Designing a minibinder against an Immunity protein 30 domain

The target is an Immunity protein 30 domain-containing protein from Bacillales. All structures and binding outcomes here are computed predictions, not laboratory measurements.

Target sequence: MYKDLDEFITEYQHTADFWYDVGCVMASEKLSKFGSEDWQELSSIVHNRPLEWQKKLAYCLDTSCNMYELEILLSLLNTEDEELFEICIDTLRSFTTQESKQMILDNPSILNRVNDLLPKAGIVSKKMLEDFLKKLNA

Starting design: MEEVRRKLEEILKDHIGSEEERRRYIDIILRALEALVENPDDQEALDAFVEVKESLIGPAGKRPARKIVKLADEYLEEELQ

Co-folded model of the target and the binder:
């Protein structure tokens, strides 16, 4: 299953907007069928894939909001790329359990980096980031 | 504002089949944007935008909601220049 997902993302030749509307839905269907071995293999290869591959995956890692998805998202947040970071933060909004929130809070570099982005963000995006932080501490 | 309305229809049409339901969400979004053009610090309008974005996750999904945030930021940047 993980190999099929990897090939799908790797061979995807359409625009980012098309990924949002069609590609990510198809990737989410594949993710929904993952067993624990598939998650372990995916985790082992994610950081060896190109940045654009990582962005495509990050959009979809809220399919089940399970701990495998959360751990991969948290590992991708170590990226230097601000777009990948923003994608990961937005995907993390779907993780609403107290356990998930605590795992996010256990990474203070994430909170520091979100705070560094606030003055640069657009009006609505800034409000979204502030809301993310508010809900994390609720 | 006519261009923004058209883009919002494009974002939602494949996710929300009911024209009346789409219109309801779009009207809320446009009212919030109109308020933010007049006062970019309008917290009531910002809260309304957050609320409508969160409400869309169920019927439309997370991806259209993300597109709407980006559209809103681009529009406000152009209007407040």
């Amino acid at each position: 299953m993980y190999k099929d997902l990897d090939e799908f993302i790797t061979e995807y030749q359409h625009t980012a907007d098309f990924w949002y509307d069609v590609g990510c839905v198809m990737a989410s269907e594949k993710l929904s069928k993952f067993g624990s071995e598939d998650w372990q293999e995916l985790s082992s290869i994610v950081h060896n894939r190109p940045l654009e591959w990582q962005k495509k995956l990050a959009y979809c890692l809220d399919t089940s909001c399970n701990m495998y998805e959360l751990e991969i998202l948290l590992s991708l947040l170590n990226t230097e790329d601000e777009e990948l970071f923003e994608i990961c933060i937005d995907t993390l909004r779907s993780f609403t359990t107290q356990e998930s929130k605590q795992m996010i809070l256990d990474n203070p570099s994430i909170l520091n980096r979100v705070n560094d982005l606030l003055p640069k963000a657009g009006i609505v995006s800034k409000k979204m980031l502030e809301d993310f932080l508010k809900k994390l501490n609720a | 504002m006519e261009e923004v309305r058209r883009k919002l229809e494009e974002i939602l049409k494949d996710h929300i089949g009911s024209e009346e339901e789409r219109r309801r969400y779009i009207d809320i979004i446009l009212r919030a944007l109109e308020a933010l053009v007049e006062n970019p610090d309008d917290q009531e309008a910002l809260d309304a935008f957050v609320e409508v974005k969160e409400s869309l996750i169920g019927p439309a999904g997370k991806r259209p909601a993300r597109k709407i945030v980006k559209l809103a930021d681009e529009y406000l940047e152009e209007e407040l220049q």

The 81-residue binder rests on the target through helices 3 and 4. On helix 3, Gln43, Leu46, Asp47 and Val50 surround target Lys127, while Lys53 and Glu54 pair with target Asp90 and Arg93. On helix 4, Lys62, Arg66 and Lys67 meet target aspartates, and Arg63 lies against target Tyr20. Binder Asp73 hydrogen-bonds to the backbone of target Ile123, Val124 and Ser125, where a helix begins. Each variant makes substitutions in the working design, the best binder so far, and is compared with it.

1. With leucine 46 to isoleucine and valine 50 to histidine in place, predicted binding is weaker. Ile46 still touches target Lys127, but His50 loses valine's packing against target Lys127 and Met128. A polar ring may suit that spot poorly, though neither substitution is tested alone.

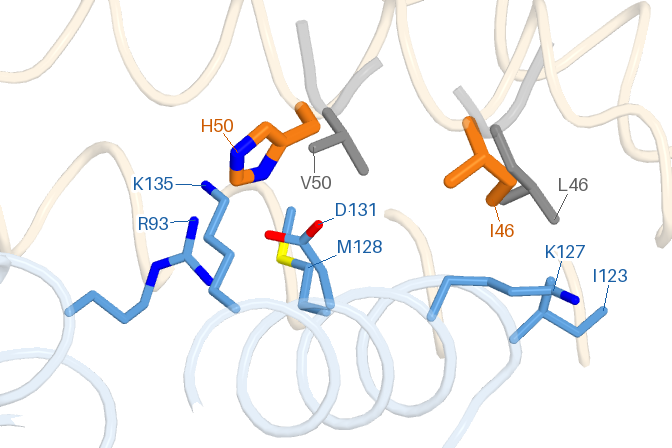
Valine 50 to histidine and leucine 46 to isoleucine near target Lys127 and Met128, with old side chains gray, new ones orange and target residues blue. Only one of the repeated predictions is pictured each time, with dashes for its possible hydrogen bonds; the text counts only contacts that most of the models share.

2. The model suggests that glutamate 54 to aspartate, arginine 63 to phenylalanine and aspartate 73 to threonine leave affinity far lower. No reliable binding arrangement emerges. The salt bridge to target Arg93 and the backbone hydrogen bonds at both ends of the site are all at risk.

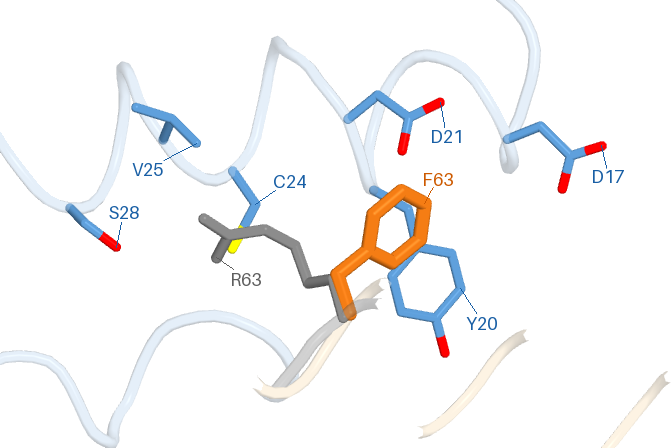
Arginine 63 to phenylalanine near target Tyr20 and Cys24, overlaid on the earlier pose.

3. The variant with lysine 67 to glutamate and aspartate 73 to proline falls far below the working design in predicted binding. Its placement is uncertain. Glutamate probably repels target Asp21, lysine's former partner, while proline cannot make aspartate's hydrogen bonds and may distort helix 4.

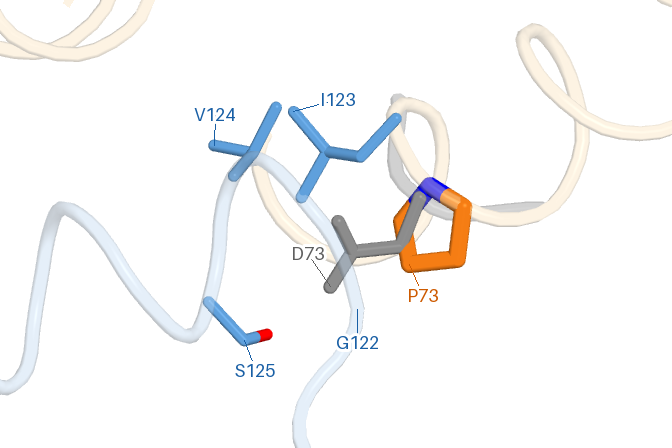
Aspartate 73 to proline near target Gly122 through Ser125, overlaid on the earlier pose.

4. Leucine 46 to phenylalanine, arginine 63 to valine and lysine 67 to tyrosine read as a large loss in predicted affinity. No dependable complex appears. Removing two positive charges near target Asp21 may contribute, as may extra bulk beside target Lys127.

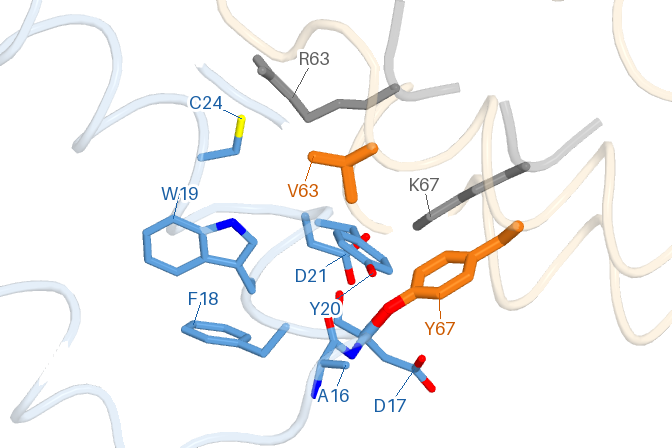
Arginine 63 to valine and lysine 67 to tyrosine near target Tyr20 and Asp21.

5. Following leucine 46 to isoleucine and leucine 80 to methionine, the binder is expected to bind less tightly. Met80 gains packing against target Ile123 and Ile46 keeps target Lys127, but binder Val50, Arg63 and Arg66 each lose packing. Both variants containing Ile46 fare worse, hinting that branching near the backbone is unwelcome there.

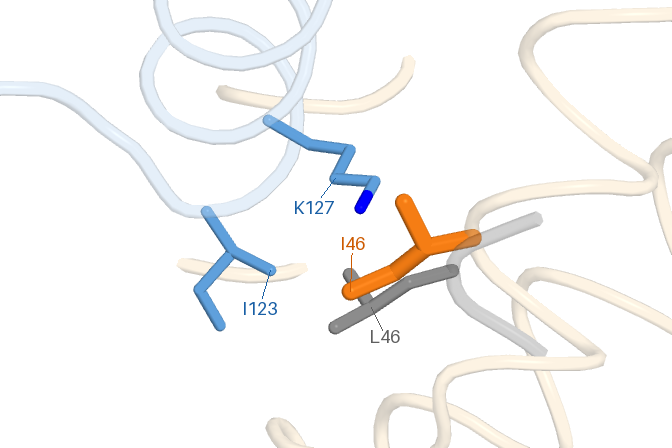
Leucine 46 to isoleucine beside target Ile123 and Lys127.

6. With arginine 63 to methionine, alanine 72 to glutamate and aspartate 73 to phenylalanine, modelled binding is much weaker. The binder finds no clear position. Plausibly, Glu72 brings charge against hydrophobic target Val124, while Phe73 cannot accept the hydrogen bonds that aspartate did.

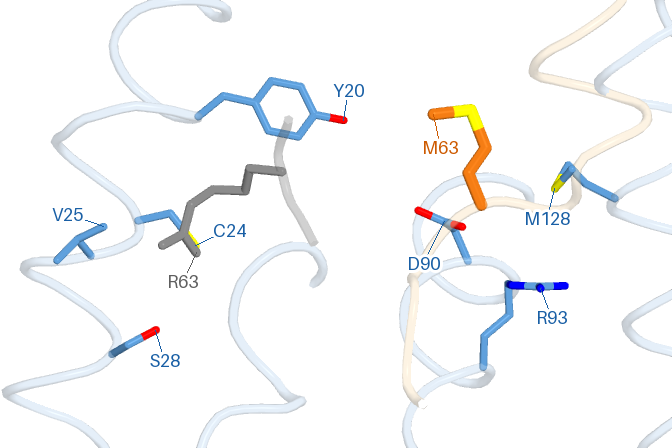
Arginine 63 to methionine near target Tyr20 and Cys24, overlaid on the earlier pose.

7. The model suggests that aspartate 47 to lysine, phenylalanine 49 to tyrosine and alanine 72 to valine lower affinity sharply. Without a trustworthy structure, we can only infer why: Lys47 may repel target Lys127, formerly a salt-bridge partner, and the other two may crowd target Val124.

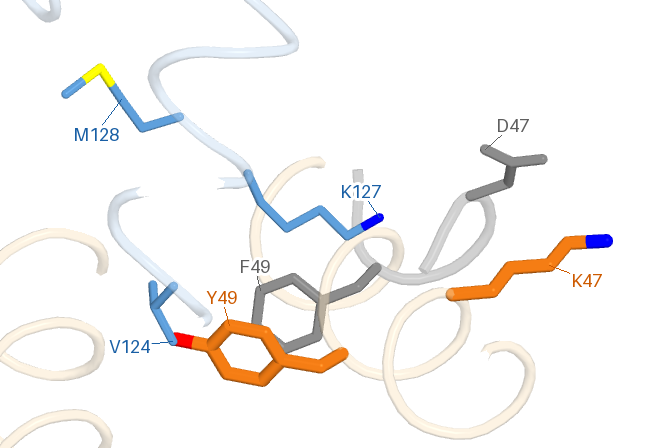
Phenylalanine 49 to tyrosine and aspartate 47 to lysine near target Val124 and Lys127.

8. Leucine 46 to glutamate, lysine 53 to valine and glutamate 54 to tyrosine put predicted binding far below that of the working design. The new contacts cannot be established, but the substitutions remove salt bridges to target Asp90 and Arg93 and replace a hydrophobic neighbour of target Lys127.

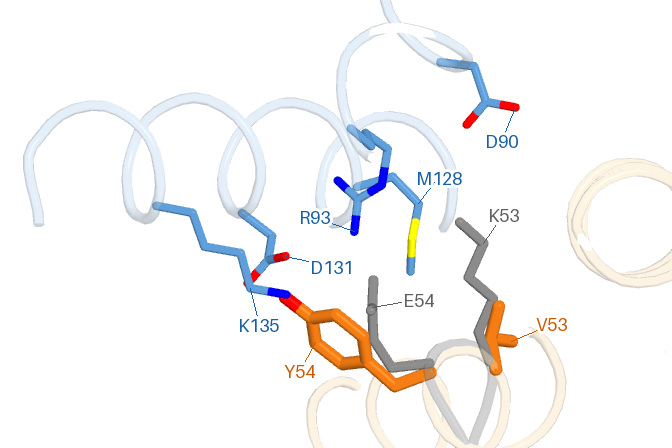
Glutamate 54 to tyrosine and lysine 53 to valine near target Asp90 and Arg93, overlaid on the earlier pose.

9. Glutamate 54 to tyrosine and arginine 63 to tyrosine read as a large gain in predicted affinity. Tyr54 trades a salt bridge for packing against target Arg93 and Lys135 and a hydrogen bond to Asp131. Tyr63 leaves target Cys24, lies against Asp17, Tyr20 and Tyr59, and hydrogen-bonds to Asp17 and Tyr59. Both sites seem to welcome a broad ring with a polar tip, though the credit cannot be divided. This becomes the working design.

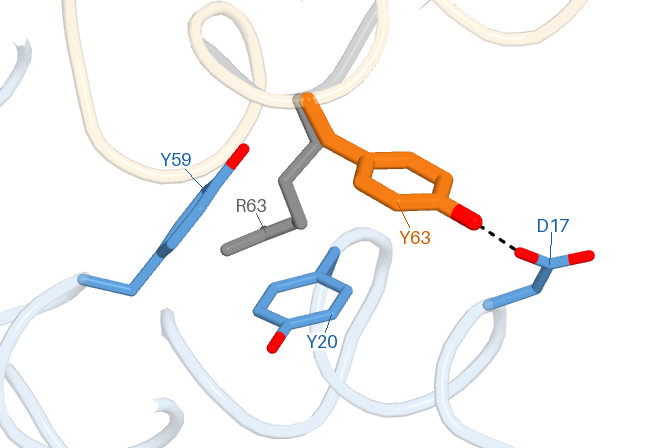
Arginine 63 to tyrosine among target Asp17, Tyr20 and Tyr59, with the earlier binder overlaid on the variant's pose.

10. Following tyrosine 54 to aspartate, isoleucine 57 to valine and lysine 62 to arginine, expected binding is about the same. Asp54 replaces ring packing with salt bridges to target Arg93 and Lys135, perhaps offset by repulsion from Asp131. Val57 loses target Arg93, while Arg62 keeps most of lysine's contacts. The working design stays.

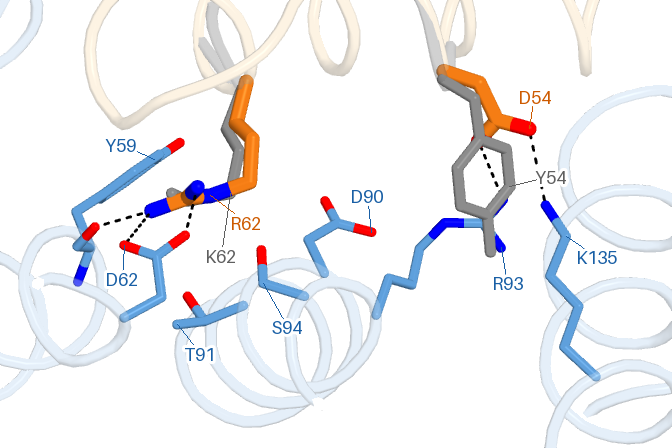
Lysine 62 to arginine and tyrosine 54 to aspartate near target Asp62, Arg93 and Lys135.

11. With aspartate 14 to asparagine, lysine 53 to histidine and lysine 62 to arginine, predicted binding is stronger. Asn14 removes a negative charge near target Asp21. His53 swaps the salt bridge to target Asp90 for a hydrogen bond and avoids lysine's like-charge approach to target Arg93. Arg62 preserves lysine's contacts, so reduced repulsion is a plausible explanation. All three substitutions carry forward.

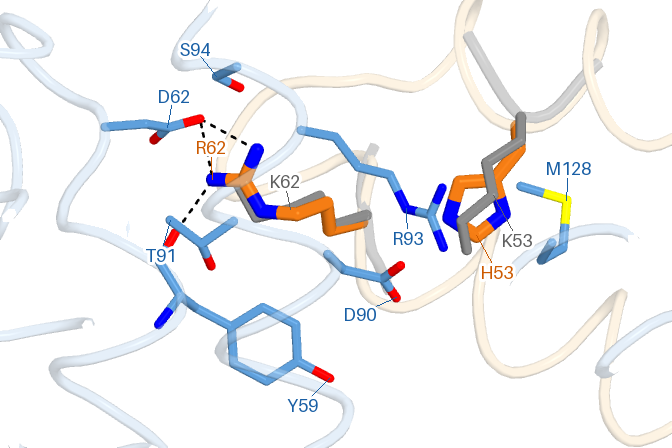
Lysine 62 to arginine and lysine 53 to histidine near target Asp62, Asp90 and Arg93.

12. The model suggests that phenylalanine 49 to histidine, aspartate 73 to glutamate and leucine 76 to valine leave affinity far lower. The longer Glu73 loses the backbone hydrogen bond to target Ile123, and binder Arg66 loses its salt bridge to target Asp90. His49 and Val76 still touch target Val124 and Ile123 respectively, but probably offer less hydrophobic cover.

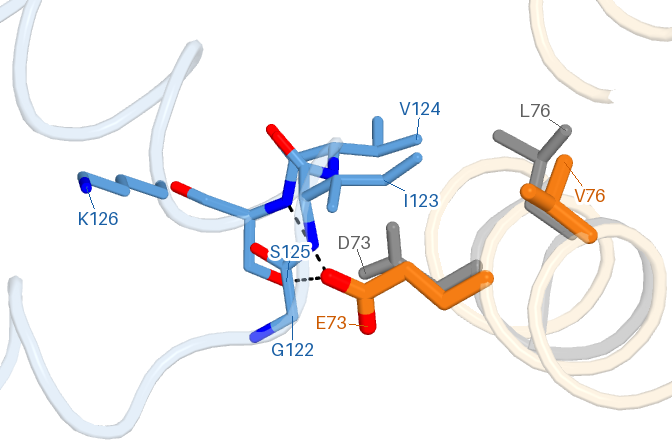
Aspartate 73 to glutamate and leucine 76 to valine beside target Ile123 through Ser125.

13. The variant with leucine 36 to tyrosine, arginine 62 to leucine and aspartate 73 to alanine is predicted to trail the working design by far. It has no settled placement. Likely costs are arginine's salt bridge to target Asp62 and aspartate's backbone hydrogen bonds; binder Leu36 only grazes target Val124 beforehand.

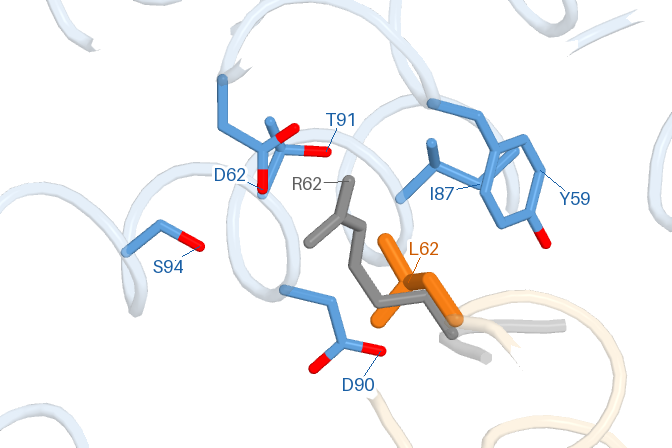
Arginine 62 to leucine near target Tyr59 and Asp62, overlaid on the earlier pose.

14. Phenylalanine 49 to tryptophan, arginine 66 to methionine and alanine 72 to tyrosine read as a loss in predicted affinity. Both new rings maintain contact with target Val124. Met66 retains some packing but gives up salt bridges to target Glu83, Glu86 and Asp90 and a hydrogen bond to Tyr59, suggesting that this acidic patch prefers a positive partner.

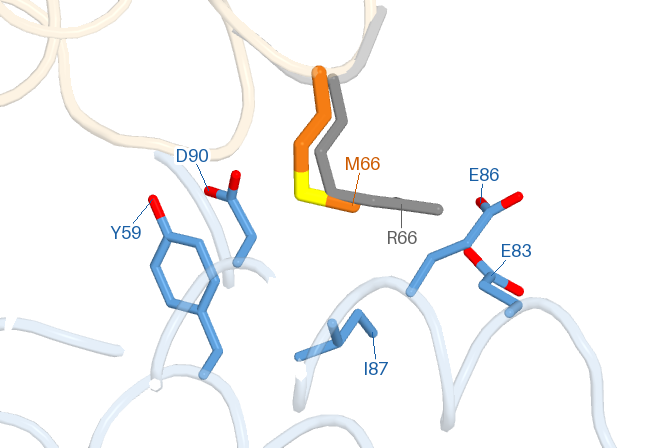
Arginine 66 to methionine facing target Glu83, Glu86 and Asp90.

15. Following aspartate 27 to glutamate and tyrosine 54 to aspartate, the binder is expected to hold less tightly. Position 27 makes no lasting target contact either way. Asp54 again pairs with target Arg93 and Lys135 but sits near Asp131. The contacts do not explain why the same trade is tolerated in variant 10.

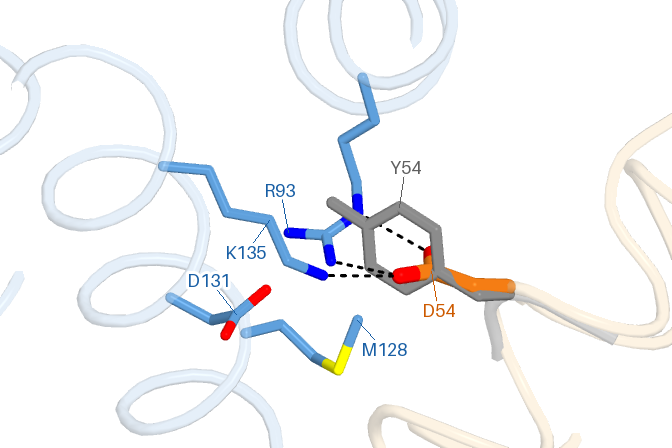
Tyrosine 54 to aspartate among target Arg93, Asp131 and Lys135.

16. With histidine 15 to glutamine, valine 50 to tryptophan and valine 69 to serine, modelled binding is much weaker. Gln15 keeps the hydrogen bond to target Asp21, but Ser69 scarcely reaches target Val124 and Ser125. Bulky Trp50 may displace its neighbours: binder His53 loses target Asp90 and Met128, and binder Tyr54 loses target Arg93.

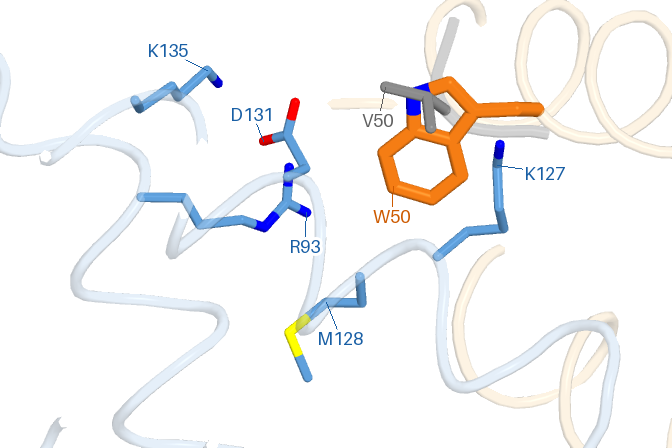
Valine 50 to tryptophan near target Lys127, Met128 and Asp131.

17. The model suggests that leucine 46 to glutamine, tyrosine 54 to glutamine and aspartate 73 to tryptophan reduce affinity greatly. No convincing complex emerges. Tryptophan probably cannot replace a small hydrogen-bond acceptor against the target backbone, and the glutamines may pack less well on target Lys127 and Arg93.

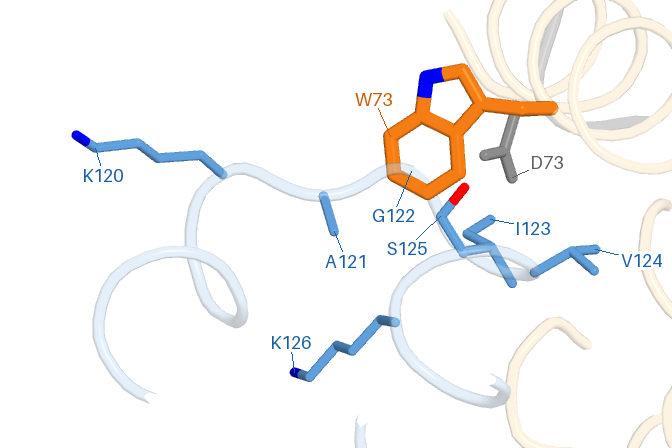
Aspartate 73 to tryptophan near target Gly122 through Ser125, overlaid on the earlier pose.

18. The variant with phenylalanine 49 to methionine and isoleucine 57 to valine roughly matches the working design in predicted binding. Met49 preserves hydrophobic contact with target Val124. Val57 loses target Arg93 and binder His53 loses its hydrogen bond to target Asp90, apparently at little net cost. Neither substitution is kept.

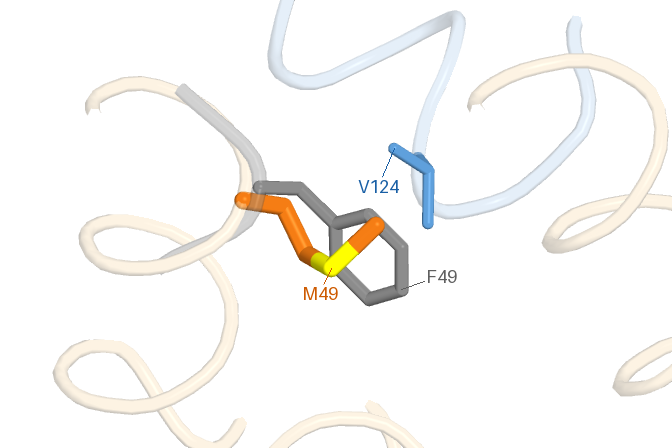
Phenylalanine 49 to methionine beside target Val124.

19. Glutamine 43 to tryptophan, tyrosine 54 to glutamate and tyrosine 63 to histidine read as a loss in predicted affinity. Trp43 forfeits the hydrogen bond to target Lys127. Glu54 forms salt bridges with target Arg93 and Lys135 but approaches negative Asp131. His63 still hydrogen-bonds to target Asp17 without packing against it. Any of these may contribute.

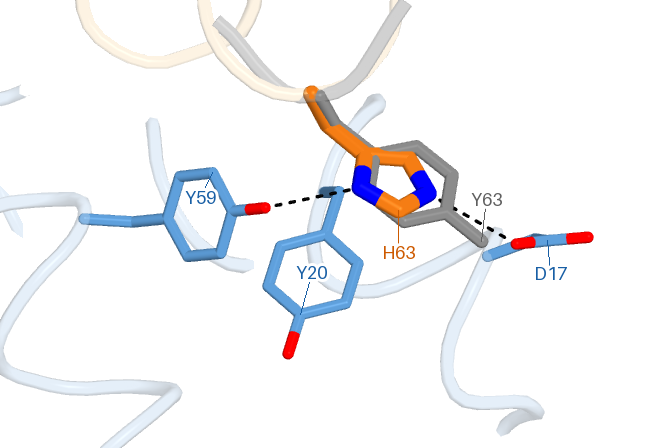
Tyrosine 63 to histidine among target Asp17, Tyr20 and Tyr59.

The best design overall is variant 11, with a confidently modelled interface and far better predicted binding than the start. It carries aspartate 14 to asparagine, lysine 53 to histidine, glutamate 54 to tyrosine, lysine 62 to arginine and arginine 63 to tyrosine.

Final sequence: MEEVRRKLEEILKNHIGSEEERRRYIDIILRALEALVENPDDQEALDAFVEVHYSLIGPAGRYPARKIVKLADEYLEEELQ

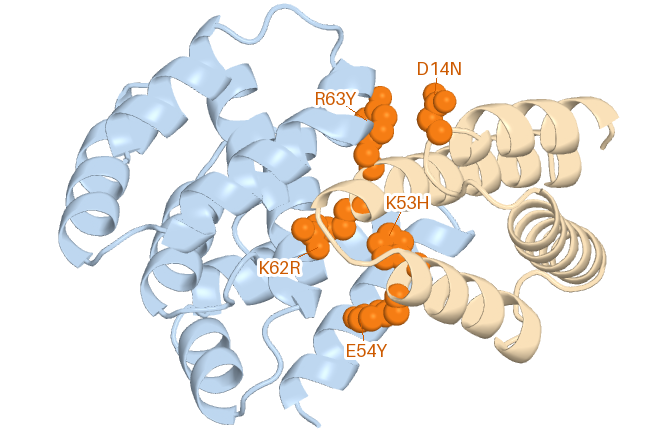
The final complex, with the target pale blue, the binder pale orange and side chains that differ from the start as orange spheres.

What does this target want? Since substitutions always come in groups, each preference is an inference. The predictions favor tyrosines at binder positions 54 and 63, combining packing with hydrogen bonds to target Asp131 and Asp17. They favor positive side chains at 62 and 66, facing the target's acidic residues, and uncharged polar ones at 14 and 53, where the original charges lie near like charges.

At the start of the target helix bearing Val124, the predictions favor binder Asp73: every variant replacing it fares far worse, even with glutamate. Around it, they favor hydrophobic side chains at 46, 49, 50, 69, 72 and 76, with binder Gln43 and Asp47 holding target Lys127. They argue against bulk at 50 and 72, charge reversal at 47 and 67, and polar replacements in the hydrophobic cover over target Val124.